Scientist: The target is a peptidase inhibitor family I36 protein from Actinomadura, with this sequence: MPSTLTRKTALLGSALALASAGALAPAGAAPASADAPAASAVRGKCGGNVPANPVRWSYGKGSCALLGRPGAWHGFRWTATDGYAALQIMTYNTRGQAYWVKCGSGGGVCQVPIGNHAFTPRFRGWDALRFAHIWISY

The starting antibody Fv, numbered sequentially along each chain, is: VH: QVQLVQSGAEVKKPGSSVKVSCKASGYTLADHFLHWVRQAPGQGLEWMGIIHLKEGFIYYNQRFKGRVTITADESTSTAYMELSSLRSEDTAVYYCARPYDYNSGLAYWGQGTLVTVSS VL: DIVMTQTPLSLSVTPGQPASISCRSSQSLLDLDDPFILHWYLQKPGQSPQLLIYKVSNRASGVPDRFSGSGSGTDFTLKISRVEAEDVGVYYCMQLTPDSVTFGQGTKLEIK

Colleague: Every structure and binding effect here is a computer prediction rather than a measurement.

Scientist: The first mutant is light-chain P98Y. What does the proline touch, and what happens?

Colleague: It sits in CDR-L3, against target R56, W57 and W126. With tyrosine there, computed binding goes down sharply, so the starting design stays as the reference. The mutant has no reliable pose, but tyrosine may be too bulky for this spot, or the loop may need proline's stiffness.

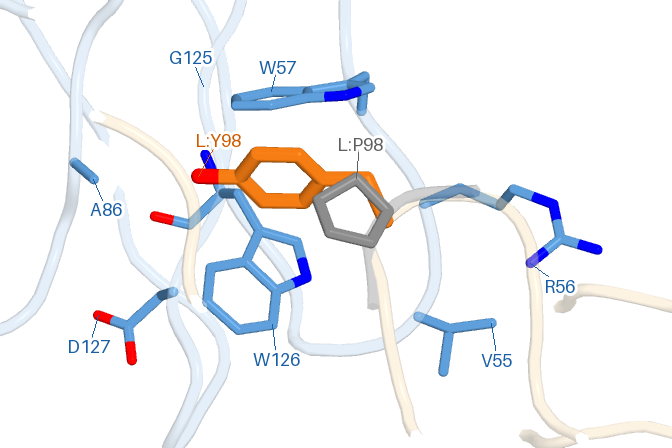
Light-chain P98Y near target R56, W57 and W126, with the old side chain gray, the new one orange and target residues blue. The close-ups each come from a single predicted structure, whose polar contacts are dashed; the description keeps to bonds found in a majority of the models.

Scientist: What about heavy-chain E55V together with light-chain L32A and I37E?

Colleague: The CDR-H2 glutamate rests on target F131, and both CDR-L1 residues lie against target W126. This mutant scores far below the reference and is dropped. Its placement is uncertain. Trimming one hydrophobic neighbor of the tryptophan and charging another could be costly, though no single edit can be blamed.

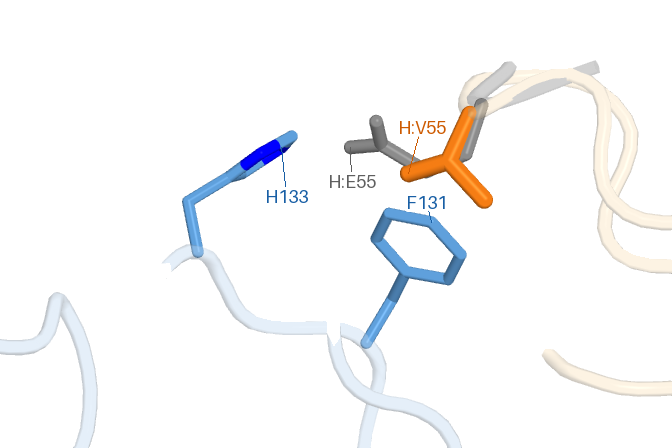
Heavy-chain E55V beside target F131 and H133.

Scientist: And heavy-chain F33N with light-chain P98D and V101Y?

Colleague: The CDR-H1 phenylalanine contacts target P54, R130 and F131. The proline meets target R56, W57 and W126, while the valine only grazes target V55. The combination is predicted to be highly damaging, and the reference stands. No dependable pose emerges. Replacing two nonpolar rings with polar groups plausibly spoils packing, but the effects cannot be separated.

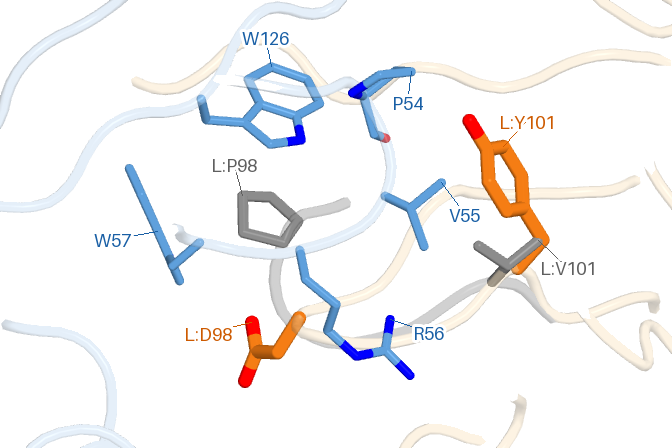
Light-chain P98D and V101Y with target P54, V55, R56, W57 and W126.

Scientist: How does heavy-chain Y102D fare?

Colleague: This CDR-H3 tyrosine just brushes target L129 and R130. The edit is predicted to be neutral and is not kept. Aspartate makes the same faint contacts, and heavy-chain F57 picks up target R56. No salt bridge to target R130 appears, so the position is probably too peripheral for the charge to help.

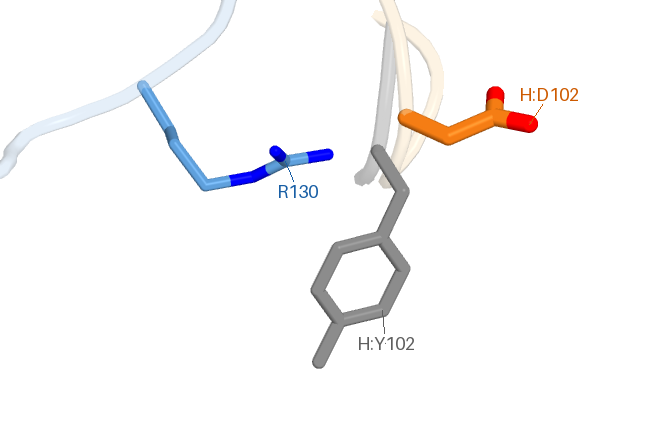
Heavy-chain Y102D next to target R130.

Scientist: In the same loop, what does heavy-chain S104N do?

Colleague: The serine hardly reaches target A128. Computed binding goes up, and this mutant becomes the reference. Asparagine forms a hydrogen bond to the backbone of target A128, presumably because its longer side chain spans a gap that serine cannot. The pose also shifts, bringing light-chain F36 against target Y84 and light-chain L96 against target P54 and V55, which may contribute.

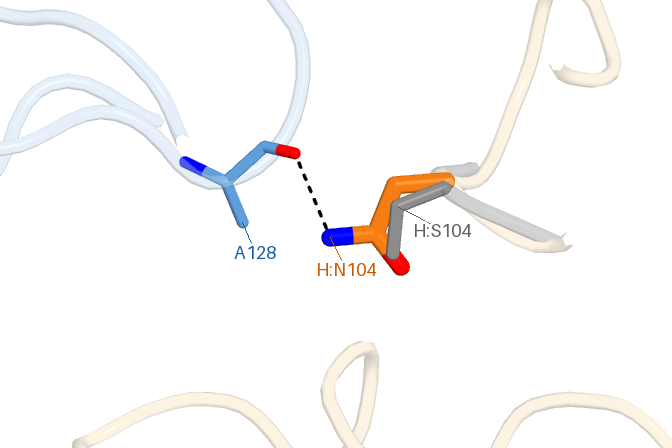
Heavy-chain S104N beside target A128.

Scientist: What happens with light-chain P98G?

Colleague: That removes the ring lying against target R56, W57 and W126. It is predicted to weaken binding greatly, so proline stays. The complex cannot be modelled with confidence. Since both a larger and a smaller residue do badly, proline's particular shape or its restraint on the backbone seems to matter.

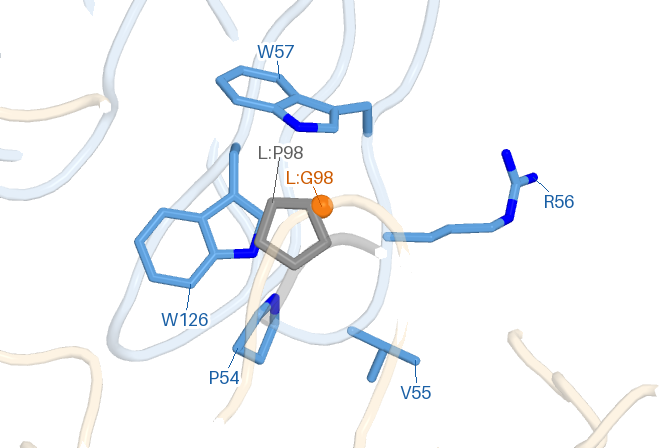
Light-chain P98G among target V55, R56, W57 and W126.

Scientist: Suppose heavy-chain D101N comes with light-chain D31M and F36L.

Colleague: The CDR-H3 aspartate skims target L129 and R130. In CDR-L1, the aspartate's backbone hydrogen-bonds to target K102, and the phenylalanine leans on target Y84 and A128. The set is predicted to be tolerated, with no gain, and is not carried forward. In a shifted pose, the asparagine grazes target R130, the methionine's backbone bonds to target Q88, and the leucine has no stable partner. Light-chain L96 and V101 also leave target V55. The lost contacts may be minor, or the changes may offset one another.

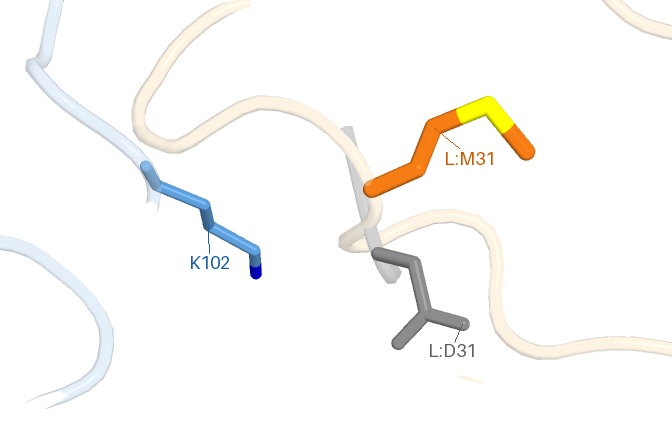
Light-chain D31M near target K102.

Scientist: What is the prediction for heavy-chain F57A?

Colleague: That CDR-H2 ring spreads across target N53, V55 and F131. The edit is predicted to be strongly deleterious and is discarded. Alanine retains only target F131, the pose moves, and light-chain L96 and V101 come away from target V55. A methyl group probably cannot cover the surface that the ring does.

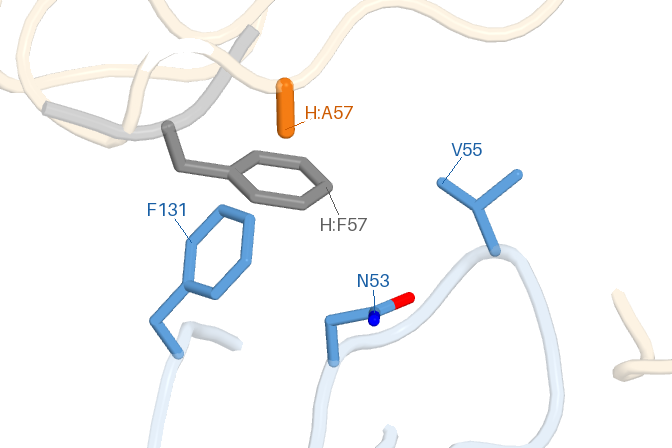
Heavy-chain F57A with target N53, V55 and F131.

Scientist: How about light-chain I37Y?

Colleague: The isoleucine sits against target W126. This mutant scores about level with the reference, which stays. Tyrosine reaches both target W126 and A128, but as the pose adjusts, light-chain D31 loses its bond to target K102 and light-chain F36 loses target Y84 and A128. The gain and the losses may cancel.

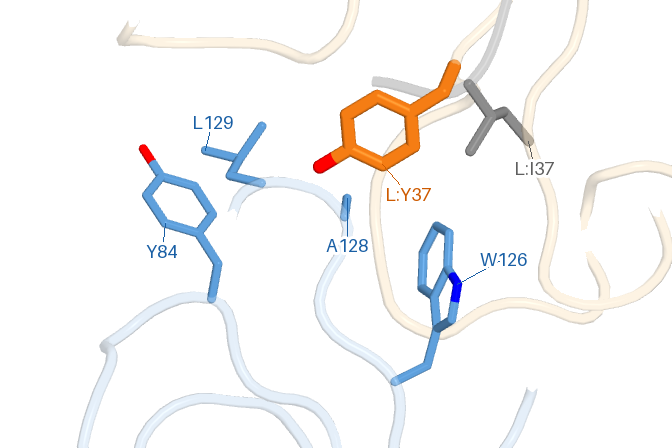
Light-chain I37Y amid target Y84, W126, A128 and L129.

Scientist: And light-chain D34G, also in CDR-L1?

Colleague: The aspartate has only glancing contact with target R7 and Y84. The edit is predicted to strengthen binding, and it joins heavy-chain S104N in the reference. Glycine itself makes no lasting contact. However, the pose shifts, and neighboring light-chain D33 settles against target K102 and G104, hydrogen-bonding to the latter's backbone. Glycine's flexibility, or the removal of a charge, may let the loop seat better. That apparently outweighs the contacts lost between heavy-chain F33 and target R130, light-chain D31 and target K102, and light-chain F36 and target Y84.

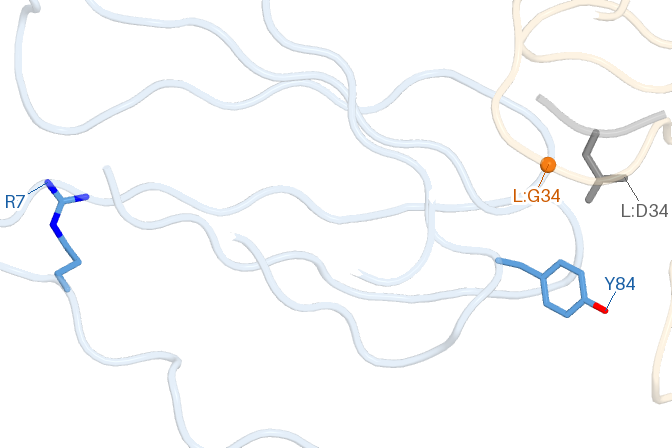
Light-chain D34G near target R7 and Y84.

Scientist: What does light-chain P98G do in this background?

Colleague: The proline still nestles against target R56, W57 and W126. Computed binding again goes down steeply, and the reference holds. This time there is a pose, in which glycine makes a backbone-to-backbone hydrogen bond with target W57. But the antibody shifts, so light-chain D33 loses target G104 and light-chain P35 loses target Y84. The new bond seems a poor substitute for the ring's fit and rigidity.

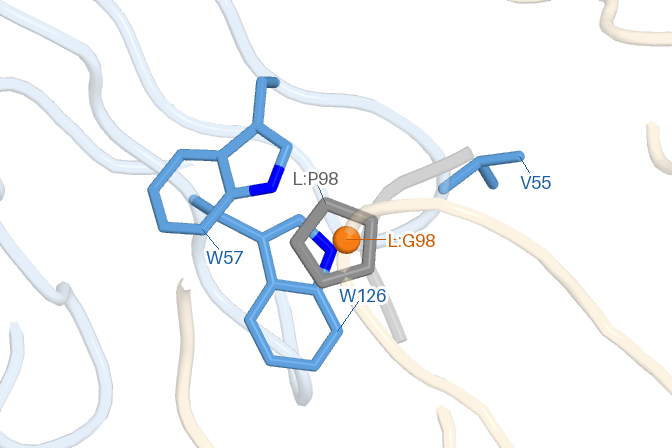
Light-chain P98G beside target V55, W57 and W126.

Scientist: What about light-chain L30Q?

Colleague: The leucine hydrogen-bonds to target K102 through its backbone. Computed binding is essentially unchanged, so leucine stays. Glutamine makes the same bond, as one might expect of a contact that does not use the side chain.

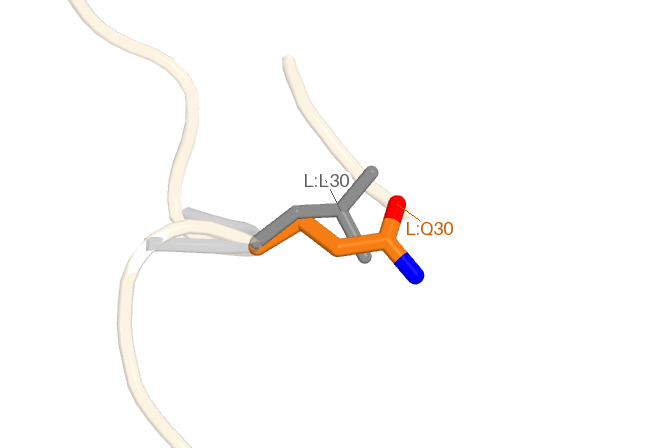
Light-chain L30Q, with no target residue close enough to be drawn.

Scientist: How does heavy-chain F57V compare with the reference?

Colleague: Here the phenylalanine covers target N53, V55, R56 and F131. The mutant scores far below the reference and is set aside. Valine holds on to only target V55 and F131. Light-chain L96 gains target P54, while light-chain L30 loses its bond to target K102. Taken with the alanine result, this suggests that being hydrophobic is not enough and that the ring's breadth matters.

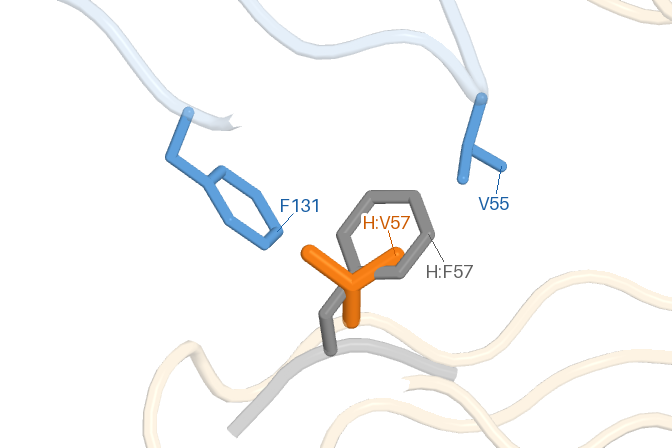
Heavy-chain F57V with target V55 and F131.

Scientist: What comes of combining heavy-chain I50N and N104S with light-chain K55A?

Colleague: The CDR-H2 isoleucine presses on target V55, the asparagine bonds to the backbone of target A128, and the CDR-L2 lysine lightly touches target Y84 and L129. Together the edits are predicted to weaken binding severely, and none is kept. There is no trustworthy pose to inspect. Restoring serine undoes an earlier gain, and a polar group may suit target V55 poorly, but each edit's share is unknown.

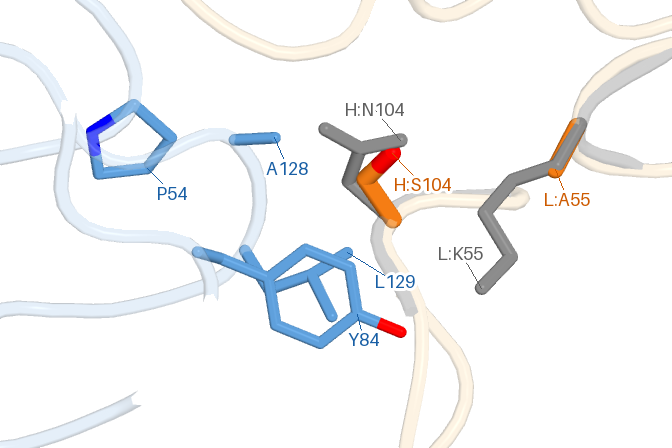
Heavy-chain N104S and light-chain K55A with target P54, Y84, A128 and L129.

Scientist: And light-chain D99V?

Colleague: This CDR-L3 aspartate lies against target R56 and forms a salt bridge with it, while its backbone hydrogen-bonds to that of target V55. The edit is predicted to be deleterious, though less so than those at the adjacent proline, and aspartate stays. Valine has no persistent target contact. Losing the charge pair is the likely cost, and may also loosen the backbone bond.

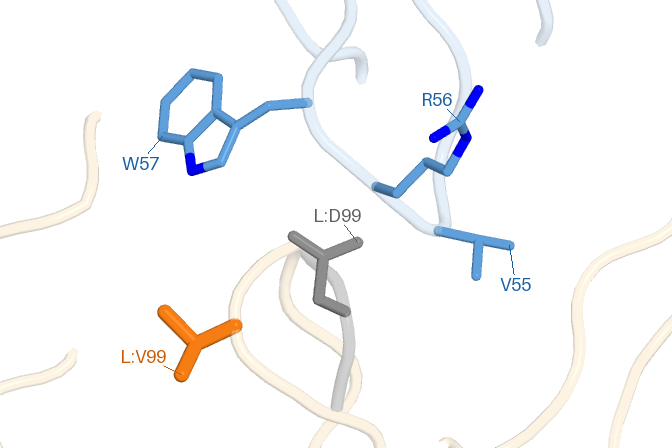
Light-chain D99V next to target V55, R56 and W57.

Scientist: What does light-chain D33Y do?

Colleague: The aspartate contacts target K102 and G104, with a hydrogen bond to the glycine's backbone. Tyrosine is predicted to be very damaging, leaving the reference as it is. In a rearranged pose, it lies on target W57 and W126, and light-chain L32 loses both. Light-chain L30 also loses its bond to target K102, although light-chain F36 gains target Y84 and A128. The large ring seems to displace its neighbor while giving up the aspartate's own anchor.

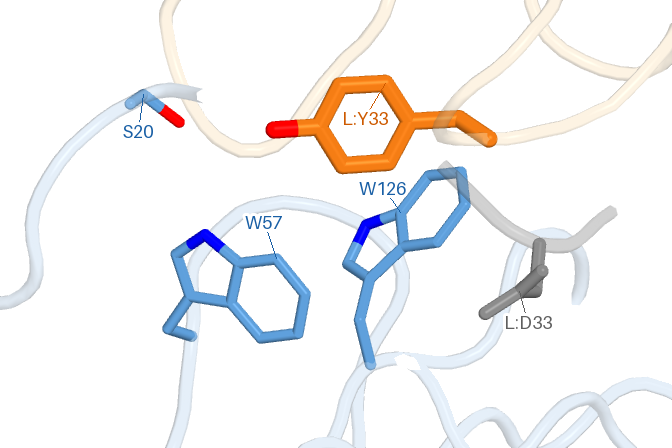
Light-chain D33Y near target S20, W57 and W126.

Scientist: What about heavy-chain E55R with light-chain L30A and I37L?

Colleague: The glutamate rests on target F131, the leucine's backbone bonds to target K102, and the isoleucine now contacts target A128. This combination is predicted to be advantageous and becomes the reference. Arginine still meets target F131, alanine keeps the backbone bond, and the new leucine touches target W126 as well as A128. Better packing against the tryptophan is a plausible reason, but no mutant isolates it, and the contacts do not show what the charge reversal does.

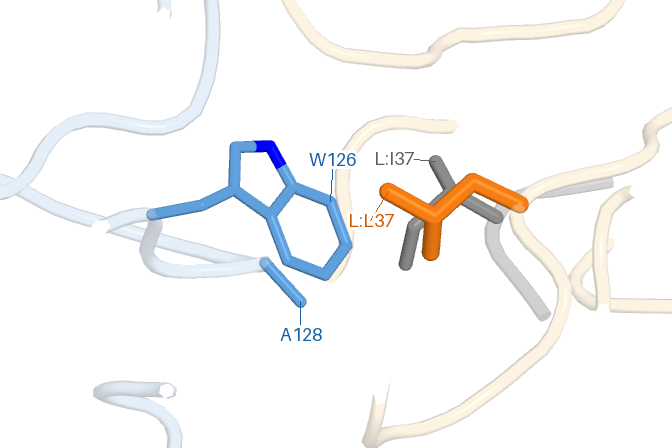
Light-chain I37L beside target W126 and A128.

Scientist: Which design comes out best overall?

Colleague: That one, carrying heavy-chain E55R and S104N and light-chain L30A, D34G and I37L. Its computed binding is far above that of the starting design, and its interface is modelled with confidence. Its sequence is: VH: QVQLVQSGAEVKKPGSSVKVSCKASGYTLADHFLHWVRQAPGQGLEWMGIIHLKRGFIYYNQRFKGRVTITADESTSTAYMELSSLRSEDTAVYYCARPYDYNNGLAYWGQGTLVTVSS VL: DIVMTQTPLSLSVTPGQPASISCRSSQSLADLDGPFLLHWYLQKPGQSPQLLIYKVSNRASGVPDRFSGSGSGTDFTLKISRVEAEDVGVYYCMQLTPDSVTFGQGTKLEIK

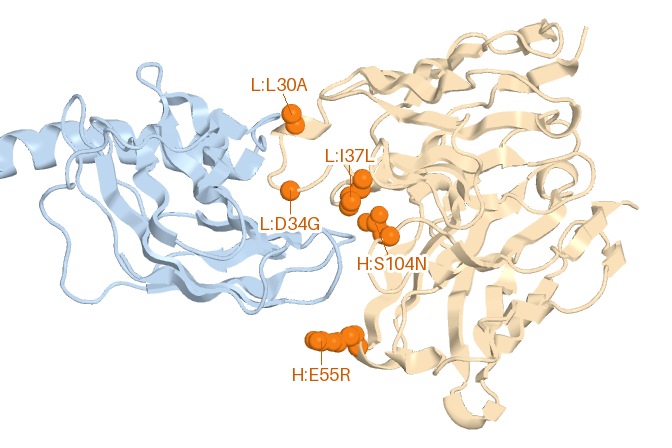
The whole final complex, with the target pale blue, the binder pale orange and side chains that differ from the start as orange spheres.

Scientist: So what does this target want from a binder?

Colleague: The predictions favor close packing around the target loop from N53 to W57, along with target W126 and F131. The clearest preferences are proline at light-chain 98 and a broad ring, phenylalanine, at heavy-chain 57. Hydrophobic side chains at heavy-chain 33 and 50 and light-chain 32 and 37 also look useful, though that evidence comes from combined edits.

Around that core, they favor well-placed polar groups: asparagine at heavy-chain 104 for the backbone of target A128, aspartate at light-chain 99 for target R56, and aspartate at light-chain 33 for the backbone of target G104, with glycine beside it at light-chain 34. There is more freedom at light-chain 30, which bonds through its backbone, and at the peripheral heavy-chain 102.

The predictions argue against replacing light-chain P98, shrinking heavy-chain F57, giving up the salt bridge of light-chain D99, or putting a bulky ring at light-chain 33.